# Designing an antibody Fv against a copper-binding protein

A methionine lay at the heart of the site, on a strand of the target, a copper-binding protein. Hydrophobic neighbours surrounded it, with acidic side chains farther out.

Target sequence: MINTIQAHVIGASRYSMDNGVKGAKVTIMQPSAQDNENQLGNQVSTMSAPYEILDQLHAFAPHMPCPLELDIEFRASGGKATMHVLAARKPSATGGQQQPASNGDKK

Starting Fv: VH: QVQLVQSGAEVKKTGSSVKVSCKASGYFSDIYLFHWVRQAPGQALEWMGHFFIFFNQKKYNDKFKGRVTLTVDRSMSTAYMELSSLRSEDTAMYYCKTYAYNGDYWGQGTMVTVSS VL: DIVMTQSPDSLAVSLGERATINCKSSQSLYYPKKKKNLLTWYQQKPGQPPKLLIYWASTRASGVPDRFSGSGSGTDFTLTISSLQAEDVAVYYCQNDLNNTVTFGQGTKVEIK

Predicted starting complex, target first:
């Protein structure tokens, strides 16, 4: 299942190891939960992504941290679910509602 | 393995509200995504909305906008769907479902009957 | 919203014969980054919640018998039951899940002839 969400992206990094293993990480922030007295400000989370995600993110780098639309895939690994970023783009006008967009992927 | 257990059947009058619970058992991470789907007797499945818990983001089917409220209690691993201003057309089986590792998991359904 | 239209509304098939159900979407369900069509098939028996059969148009879910297969792409999709069994009597629904918007087809009732 692929889900589209809006998140504040702080940055991303990618790696390419000598053994040919490649990947990336996308870092987001979210406001602290209001009912959690042990947290202040924003909390940071990192999600895995394909090595090529930086090609999609380059245009947004001068504006980070910024809101982006992310396509998220759930993965199962070692008996637990994780999230993986498949794609990133400008947010739609309705923040998660499917609206006509410049990329042609419309509802 | 995940099991979803829903609250029991409800009989309601028009104009009132109903709140259906959906408790997840087993190990569940913060990436819970709960969908709500209903089915009127003899009719097709109809998506009502979802709550992506990790991102604190909700989407509603526009047909229900203003009448459906989705909430969660993370400490109880329980999702809630509240439908207000009930009409006879809201008589249906209400399902919760969630995504996990290797497929979908569905609750057993909650029958809600709305009468005048 | 994406409209999902199934045909036929009902289908009567003799035991051991092929059943074919069509589903058409009002827009393409193709997702380029995965090279997959985001089309799901469900089976629902009376008094039960739906059961996942096929996802990504053609991928059989775990525990689903080989006689169930999905095909198609873009806007046109097919569920095939190659040899109908008595336990296959159910209503079948197609579903899109493109961009977090979920819509179902109206369902196709499969009966034994």
């Amino acid at each position: 299942m692929i889900n589209t969400i809006q998140a504040h992206v702080i940055g991303a990094s990618r790696y390419s190891m000598d053994n040919g293993v490649k990947g990336a990480k996308v870092t987001i922030m979210q406001p602290s939960a209001q009912d959690n007295e042990n947290q202040l400000g924003n909390q940071v989370s990192t999600m895995s992504a394909p090595y090529e995600i930086l090609d999609q993110l380059h245009a947004f780098a001068p504006h980070m941290p910024c809101p982006l639309e992310l396509d998220i895939e759930f993965r199962a690994s070692g008996g637990k679910a994780t999230m993986h970023v498949l794609a990133a783009r400008k947010p739609s006008a309705t923040g998660g509602q499917q609206q006509p967009a410049s990329n042609g992927d419309k509802k | 393995q995940v099991q979803l257990v829903q609250s029991g059947a409800e009989v309601k009058k028009t104009g009132s509200s109903v709140k259906v619970s959906c408790k997840a058992s087993g190990y569940f991470s913060d990436i819970y995504l709960f969908h709500w789907v209903r089915q009127a007797p003899g009719q097709a499945l109809e998506w009502m909305g979802h709550f992506f818990i990790f991102f604190n983001q909700k989407k509603y089917n526009d047909k229900f906008k203003g009448r459906v409220t989705l909430t969660v209690d993370r400490s109880m691993s329980t999702a809630y769907m509240e439908l207000s201003s009930l009409r006879s057309e809201d008589t249906a089986m209400y399902y919760c479902k969630t995504y996990a590792y290797n497929g979908d998991y569905w609750g057993q359904g909650t029958m809600v009957t709305v009468s005048s | 919203d994406i409209v999902m239209t199934q045909s036929p509304d009902s289908l009567a098939v003799s035991l051991g014969e092929r059943a074919t159900i069509n589903c058409k979407s009002s827009q393409s369900l193709y997702y380029p980054k995965k090279k997959k069509n985001l089309l799901t098939w469900y089976q629902q028996k009376p008094g039960q919640p739906p059961k996942l059969l096929i996802y990504w148009a053609s991928t059989r879910a775990s525990g689903v018998p080989d006689r169930f297969s999905g095909s198609g792409s873009g806007t046109d999709f097919t569920l095939t039951i190659s040899s109908l069994q008595a336990e296959d009597v159910a209503v079948y629904y197609c579903q899109n899940d493109l961009n977090n918007t979920v819509t179902f087809g109206q369902g196709t009732k499969v009966e034994i002839k």

All structures and outcomes were computational predictions, not experimental measurements. Binder residues are marked HC (heavy chain) or LC (light chain), and unmarked residues, such as that methionine, M83, belong to the target. Numbering is sequential along each chain.

## Candidate 1

With HC F52→Y and HC F55→L in CDR-H2 and LC L38→F in CDR-L1, the design ranked worse than the start. HC F55 had covered I5, I28, M47, I72 and M83, whereas the smaller leucine reached only I5. In a shifted pose, HC Y52 hydrogen-bonded to N3 but left M83, and LC F38 added M1 to its I2 contact. Lost hydrophobic packing may have outweighed these gains.

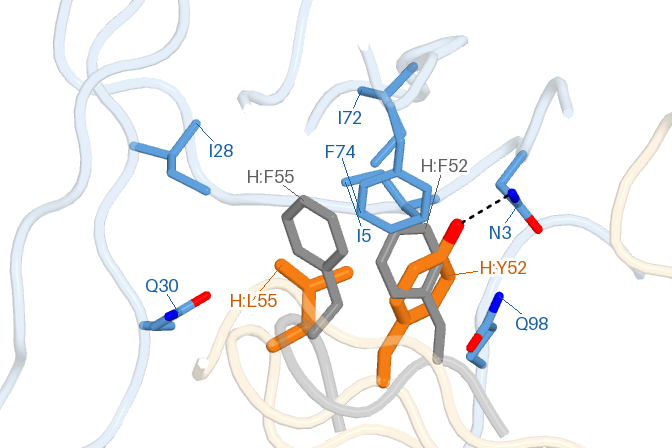
HC F52→Y and HC F55→L near N3, I5, I28, I72 and F74, with old side chains gray, new ones orange and target residues blue. In every panel, a dashed line is a polar contact in that particular model; the text follows the consensus of the predictions, so the two can differ.

## Candidate 2

Pairing HC F54→Y in CDR-H2 with LC Y31→R in CDR-L1 made predicted binding far weaker. HC F54 had rested against S45 and M83, with a backbone hydrogen bond to Q30, while LC Y31 had touched I2 and hydrogen-bonded to D71. The new complex could not be modelled reliably, so the cause remained unknown.

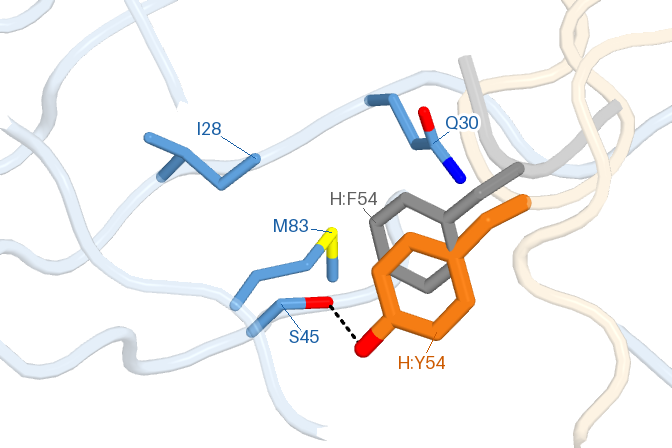
HC F54→Y beside I28, Q30, S45 and M83.

## Candidate 3

HC Y101→I in CDR-H3, with LC Y31→L and LC K33→R in CDR-L1, ranked worse. The pose moved, and HC I101 met R75 instead of the A76, G79, K80 and A81 patch that tyrosine had covered. LC L31 kept I2 but had no hydroxyl for D71. LC R33 left A87 to form a salt bridge with D71, apparently insufficient compensation.

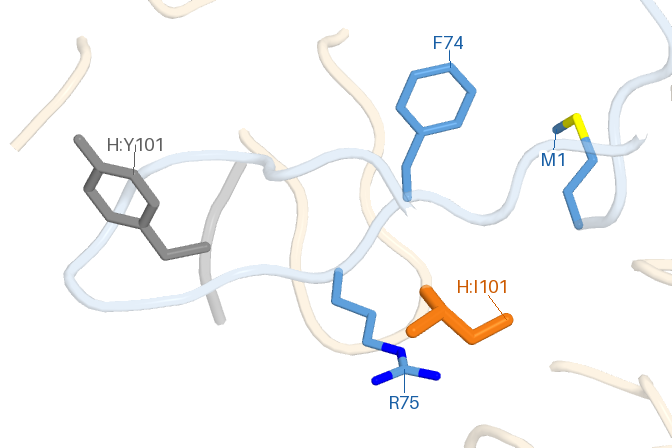
HC Y101→I near M1, F74 and R75, with the old binder superimposed on the new pose.

## Candidate 4

HC I31→K, HC F52→I and HC Y101→L, one in each heavy-chain CDR, ranked better and gave the best design so far. The contacts did not explain the gain, since each position touched less in the shifted pose. HC K31 kept A81 and M83 but lost F74, and HC I52 kept only N3. HC L101 retained G79 and K80, without tyrosine's hydrogen bond to the G79 backbone. All three mutations were carried forward.

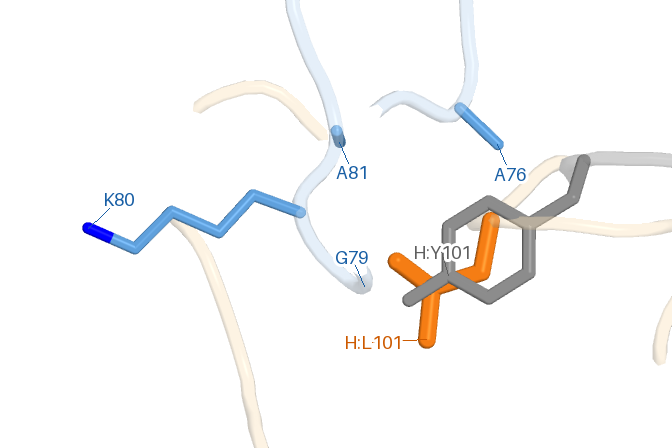
HC Y101→L beside A76, G79, K80 and A81.

## Candidate 5

Predicted binding was weaker with HC K58→Y in CDR-H2 and LC Y31→W in CDR-L1. HC Y58 traded a salt bridge with D105, in the target's tail, for contact with Q99 and a backbone hydrogen bond to Q97. LC W31 kept I2 but lost L86 and the hydrogen bond to D71, suggesting that a larger ring could not substitute for tyrosine's hydroxyl.

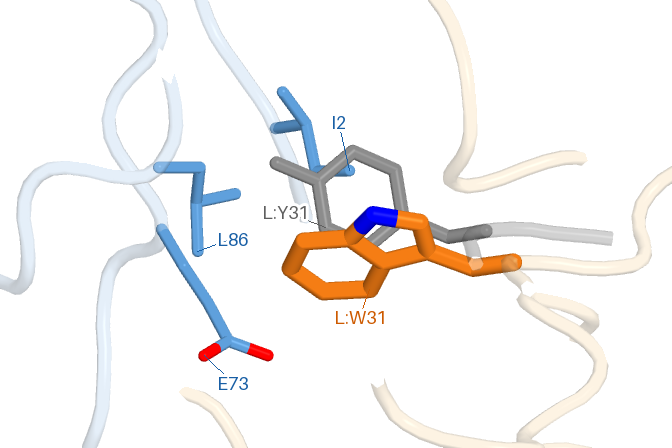
LC Y31→W near I2, E73 and L86, with the old binder superimposed on the new pose.

## Candidate 6

The single CDR-L1 mutation LC K33→Y was predicted to strengthen binding and joined the best design so far. Lysine had only grazed Q56, L86 and A87, whereas tyrosine settled against them as the pose adjusted. A broad, rigid ring probably suited this largely nonpolar patch better than a flexible, charged chain.

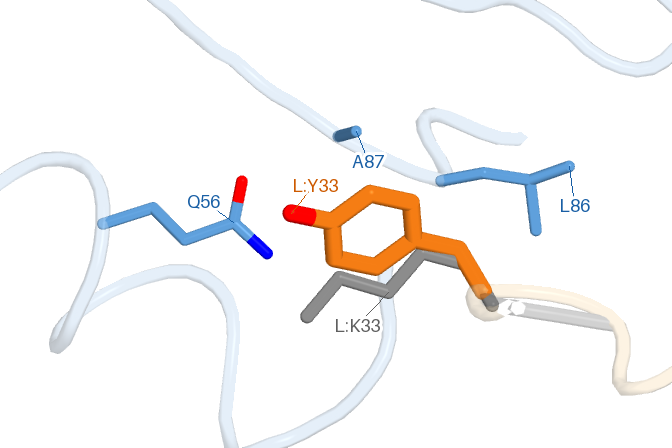
LC K33→Y beside Q56, L86 and A87.

## Candidate 7

HC Y99→W in CDR-H3 and LC L38→D in CDR-L1 left the ranking about the same and were not kept. HC W99 preserved contact with M1 and F74 and added a hydrogen bond to the F74 backbone. LC D38 still touched I2. The shifted pose brought LC W56 against I2 and E73 but drew LC Y33 off L86, so gains and losses may have cancelled.

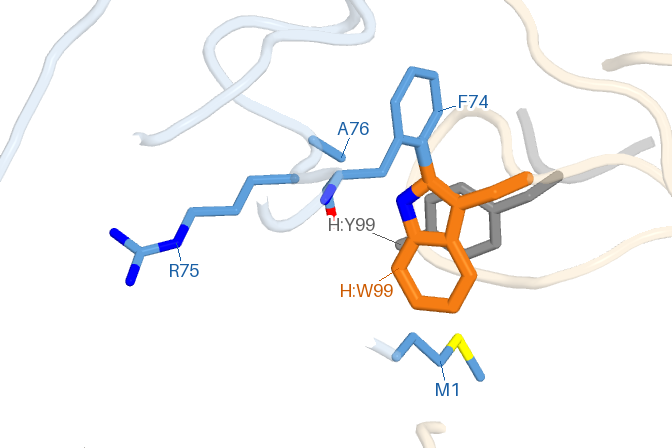
HC Y99→W near M1, F74, R75 and A76.

## Candidate 8

The combination of HC K31→I in CDR-H1, HC N102→D in CDR-H3 and LC Y33→K in CDR-L1 ranked worse. HC I31 kept A81 but lost T82 and M83, and HC D102 lost asparagine's faint contact with A76. LC K33 again only brushed Q56, L86 and A87. This agreed with candidate 6, although the other mutations may also have contributed.

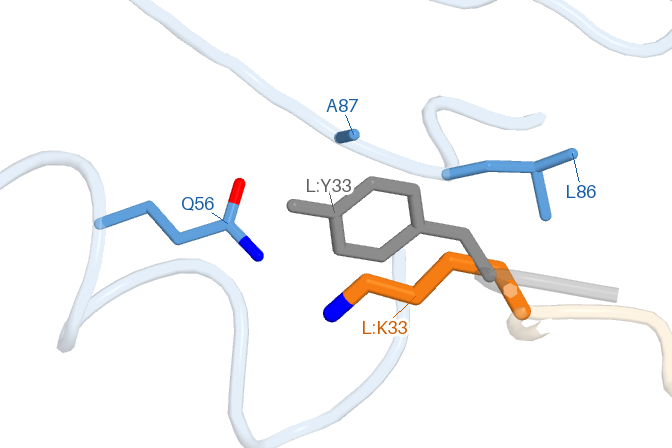
LC Y33→K beside Q56, L86 and A87.

## Candidate 9

Predicted binding was essentially unchanged by HC Y27→E in CDR-H1, which was left out. Tyrosine had skimmed K80, and glutamate skimmed G79 instead. No salt bridge formed with K80, probably because the position was too peripheral.

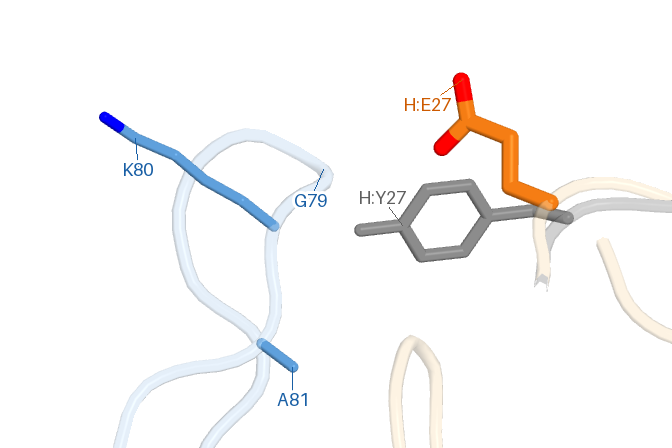
HC Y27→E near G79, K80 and A81.

## Candidate 10

HC A100→F in CDR-H3 ranked better and was carried forward. Alanine had made no consistent contact, whereas phenylalanine reached A81. As the pose shifted, HC L101 also met A81 and HC L33 met M1. The ring plausibly helped both by covering nonpolar surface and by reseating its neighbours.

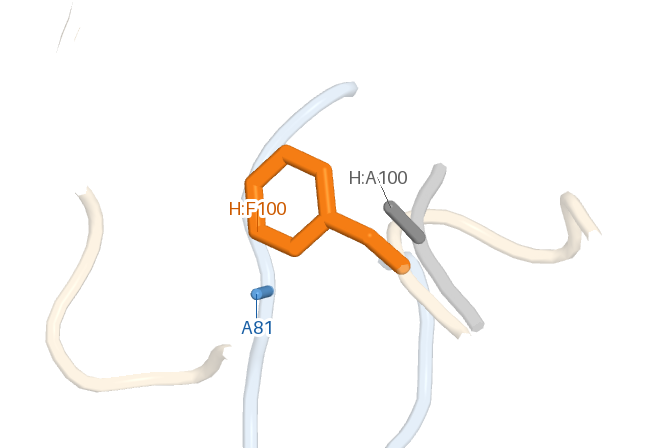
HC A100→F beside A81.

## Candidate 11

The framework mutation LC Y55→L made little difference to the ranking, so the best design so far stood. Neither side chain made lasting contact with the target. Elsewhere, HC L101 gained G79 while HC L33 lost M1.

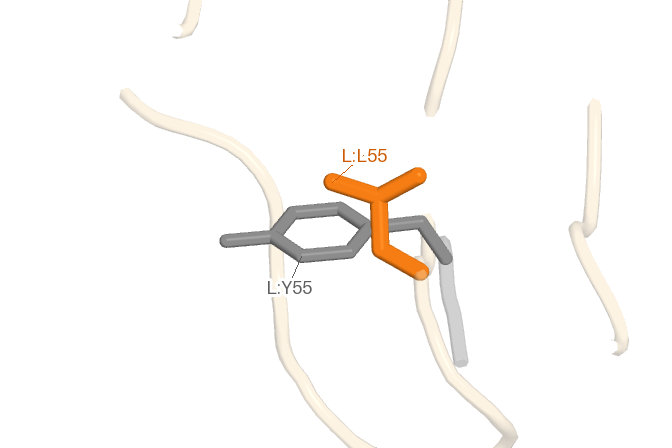
LC Y55→L, with no target residue close enough to be drawn.

## Candidate 12

Combining HC L33→V in CDR-H1 with LC Y55→L in the framework strengthened predicted binding, and both were kept. HC V33 touched F74 where leucine had touched M1, while LC L55 merely grazed M1. In the new pose, HC I52 gained I5 and HC L101 gained G79, although LC K34 left L86. Because LC Y55→L alone had been neutral, the shorter valine probably mattered, by itself or through the pairing.

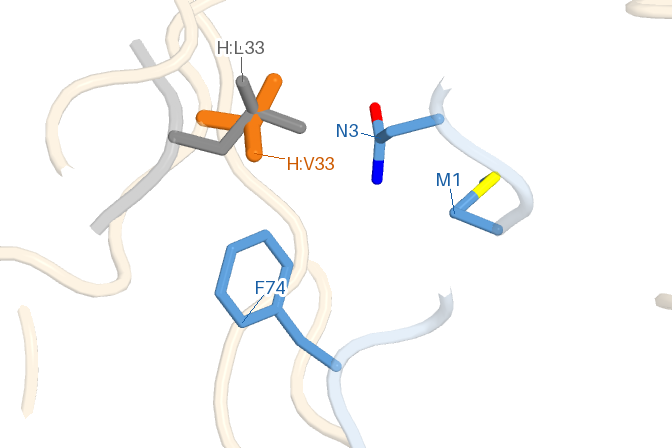
HC L33→V near M1, N3 and F74.

## Candidate 13

With HC Y99→F in CDR-H3, the design ranked about the same, and tyrosine stayed. Both rings lay against M1, suggesting that the hydroxyl contributed little here.

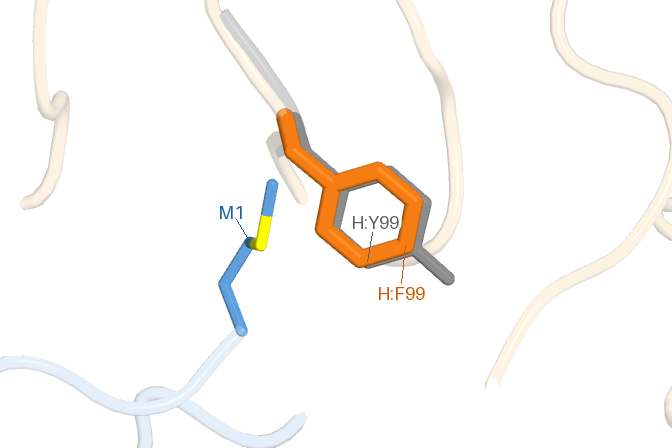
HC Y99→F beside M1.

## Candidate 14

HC K58→T in CDR-H2 and HC N102→G in CDR-H3 had no clear effect on predicted binding and were not adopted. HC K58 by now had no stable partner, and threonine gained a backbone hydrogen bond to Q97. HC G102 gave up a marginal contact with A76, and HC L101 lost G79. Neither mutated side chain seemed central to the interface.

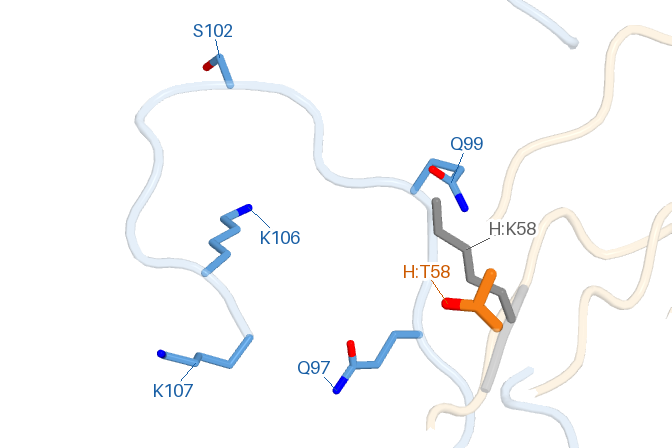
HC K58→T near Q97, Q99 and S102.

## Candidate 15

Together, the CDR-H2 mutations HC F55→I, HC Q57→S and HC K58→D were predicted to weaken binding. HC I55 kept only I5, losing I28, I72 and M83, much as leucine had in candidate 1. The short HC S57 lost glutamine's contacts with I5 and Q6, including a hydrogen bond to the Q6 backbone. HC D58, like lysine, found no steady partner. The smaller side chains at HC 55 and HC 57 were the likely, though unisolated, causes.

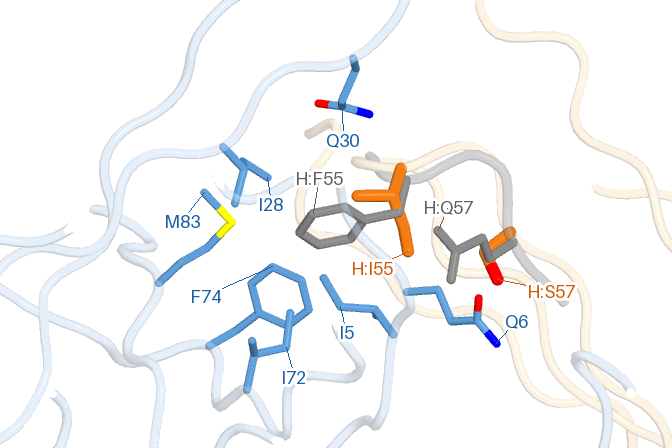
HC F55→I and HC Q57→S near I5, Q6, I28, I72 and M83.

## The final design

Candidate 12 was the best overall. It ranked far better than the start, with a confidently predicted interface, and carried HC I31→K, HC L33→V, HC F52→I, HC A100→F, HC Y101→L, LC K33→Y and LC Y55→L.

Final sequence: VH: QVQLVQSGAEVKKTGSSVKVSCKASGYFSDKYVFHWVRQAPGQALEWMGHFIIFFNQKKYNDKFKGRVTLTVDRSMSTAYMELSSLRSEDTAMYYCKTYFLNGDYWGQGTMVTVSS VL: DIVMTQSPDSLAVSLGERATINCKSSQSLYYPYKKKNLLTWYQQKPGQPPKLLILWASTRASGVPDRFSGSGSGTDFTLTISSLQAEDVAVYYCQNDLNNTVTFGQGTKVEIK

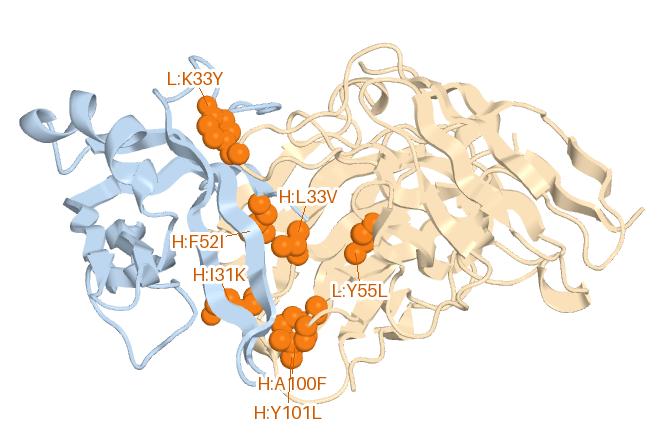
The whole final complex, with the target pale blue, the binder pale orange and side chains that differ from the start as orange spheres.

## What this target wants from a binder

The predictions favored broad coverage of the hydrophobic strands. HC F55 spanned I5, I28, I72 and M83, with HC F54 and HC K31 also against M83. The compact HC V33 and HC I52 fitted against F74, while HC F100 and HC L101 covered A81. The clearest single gains came from placing aromatic rings at weak or absent contacts, LC Y33 beside L86 and A87, and HC F100 beside A81.

Polar groups suited the edges. LC Y31 hydrogen-bonded to D71, HC Q57 reached the Q6 backbone, and LC K34 paired with E73, though close to the like charge of R75. HC 99 tolerated different aromatic rings, and HC 27 offered little.

The predictions argued against lysine at LC 33, smaller aliphatic residues at HC 55 and replacing LC Y31, although the last two were tested only alongside other mutations. A new hydrogen bond or salt bridge did not rescue candidates that had given up established packing.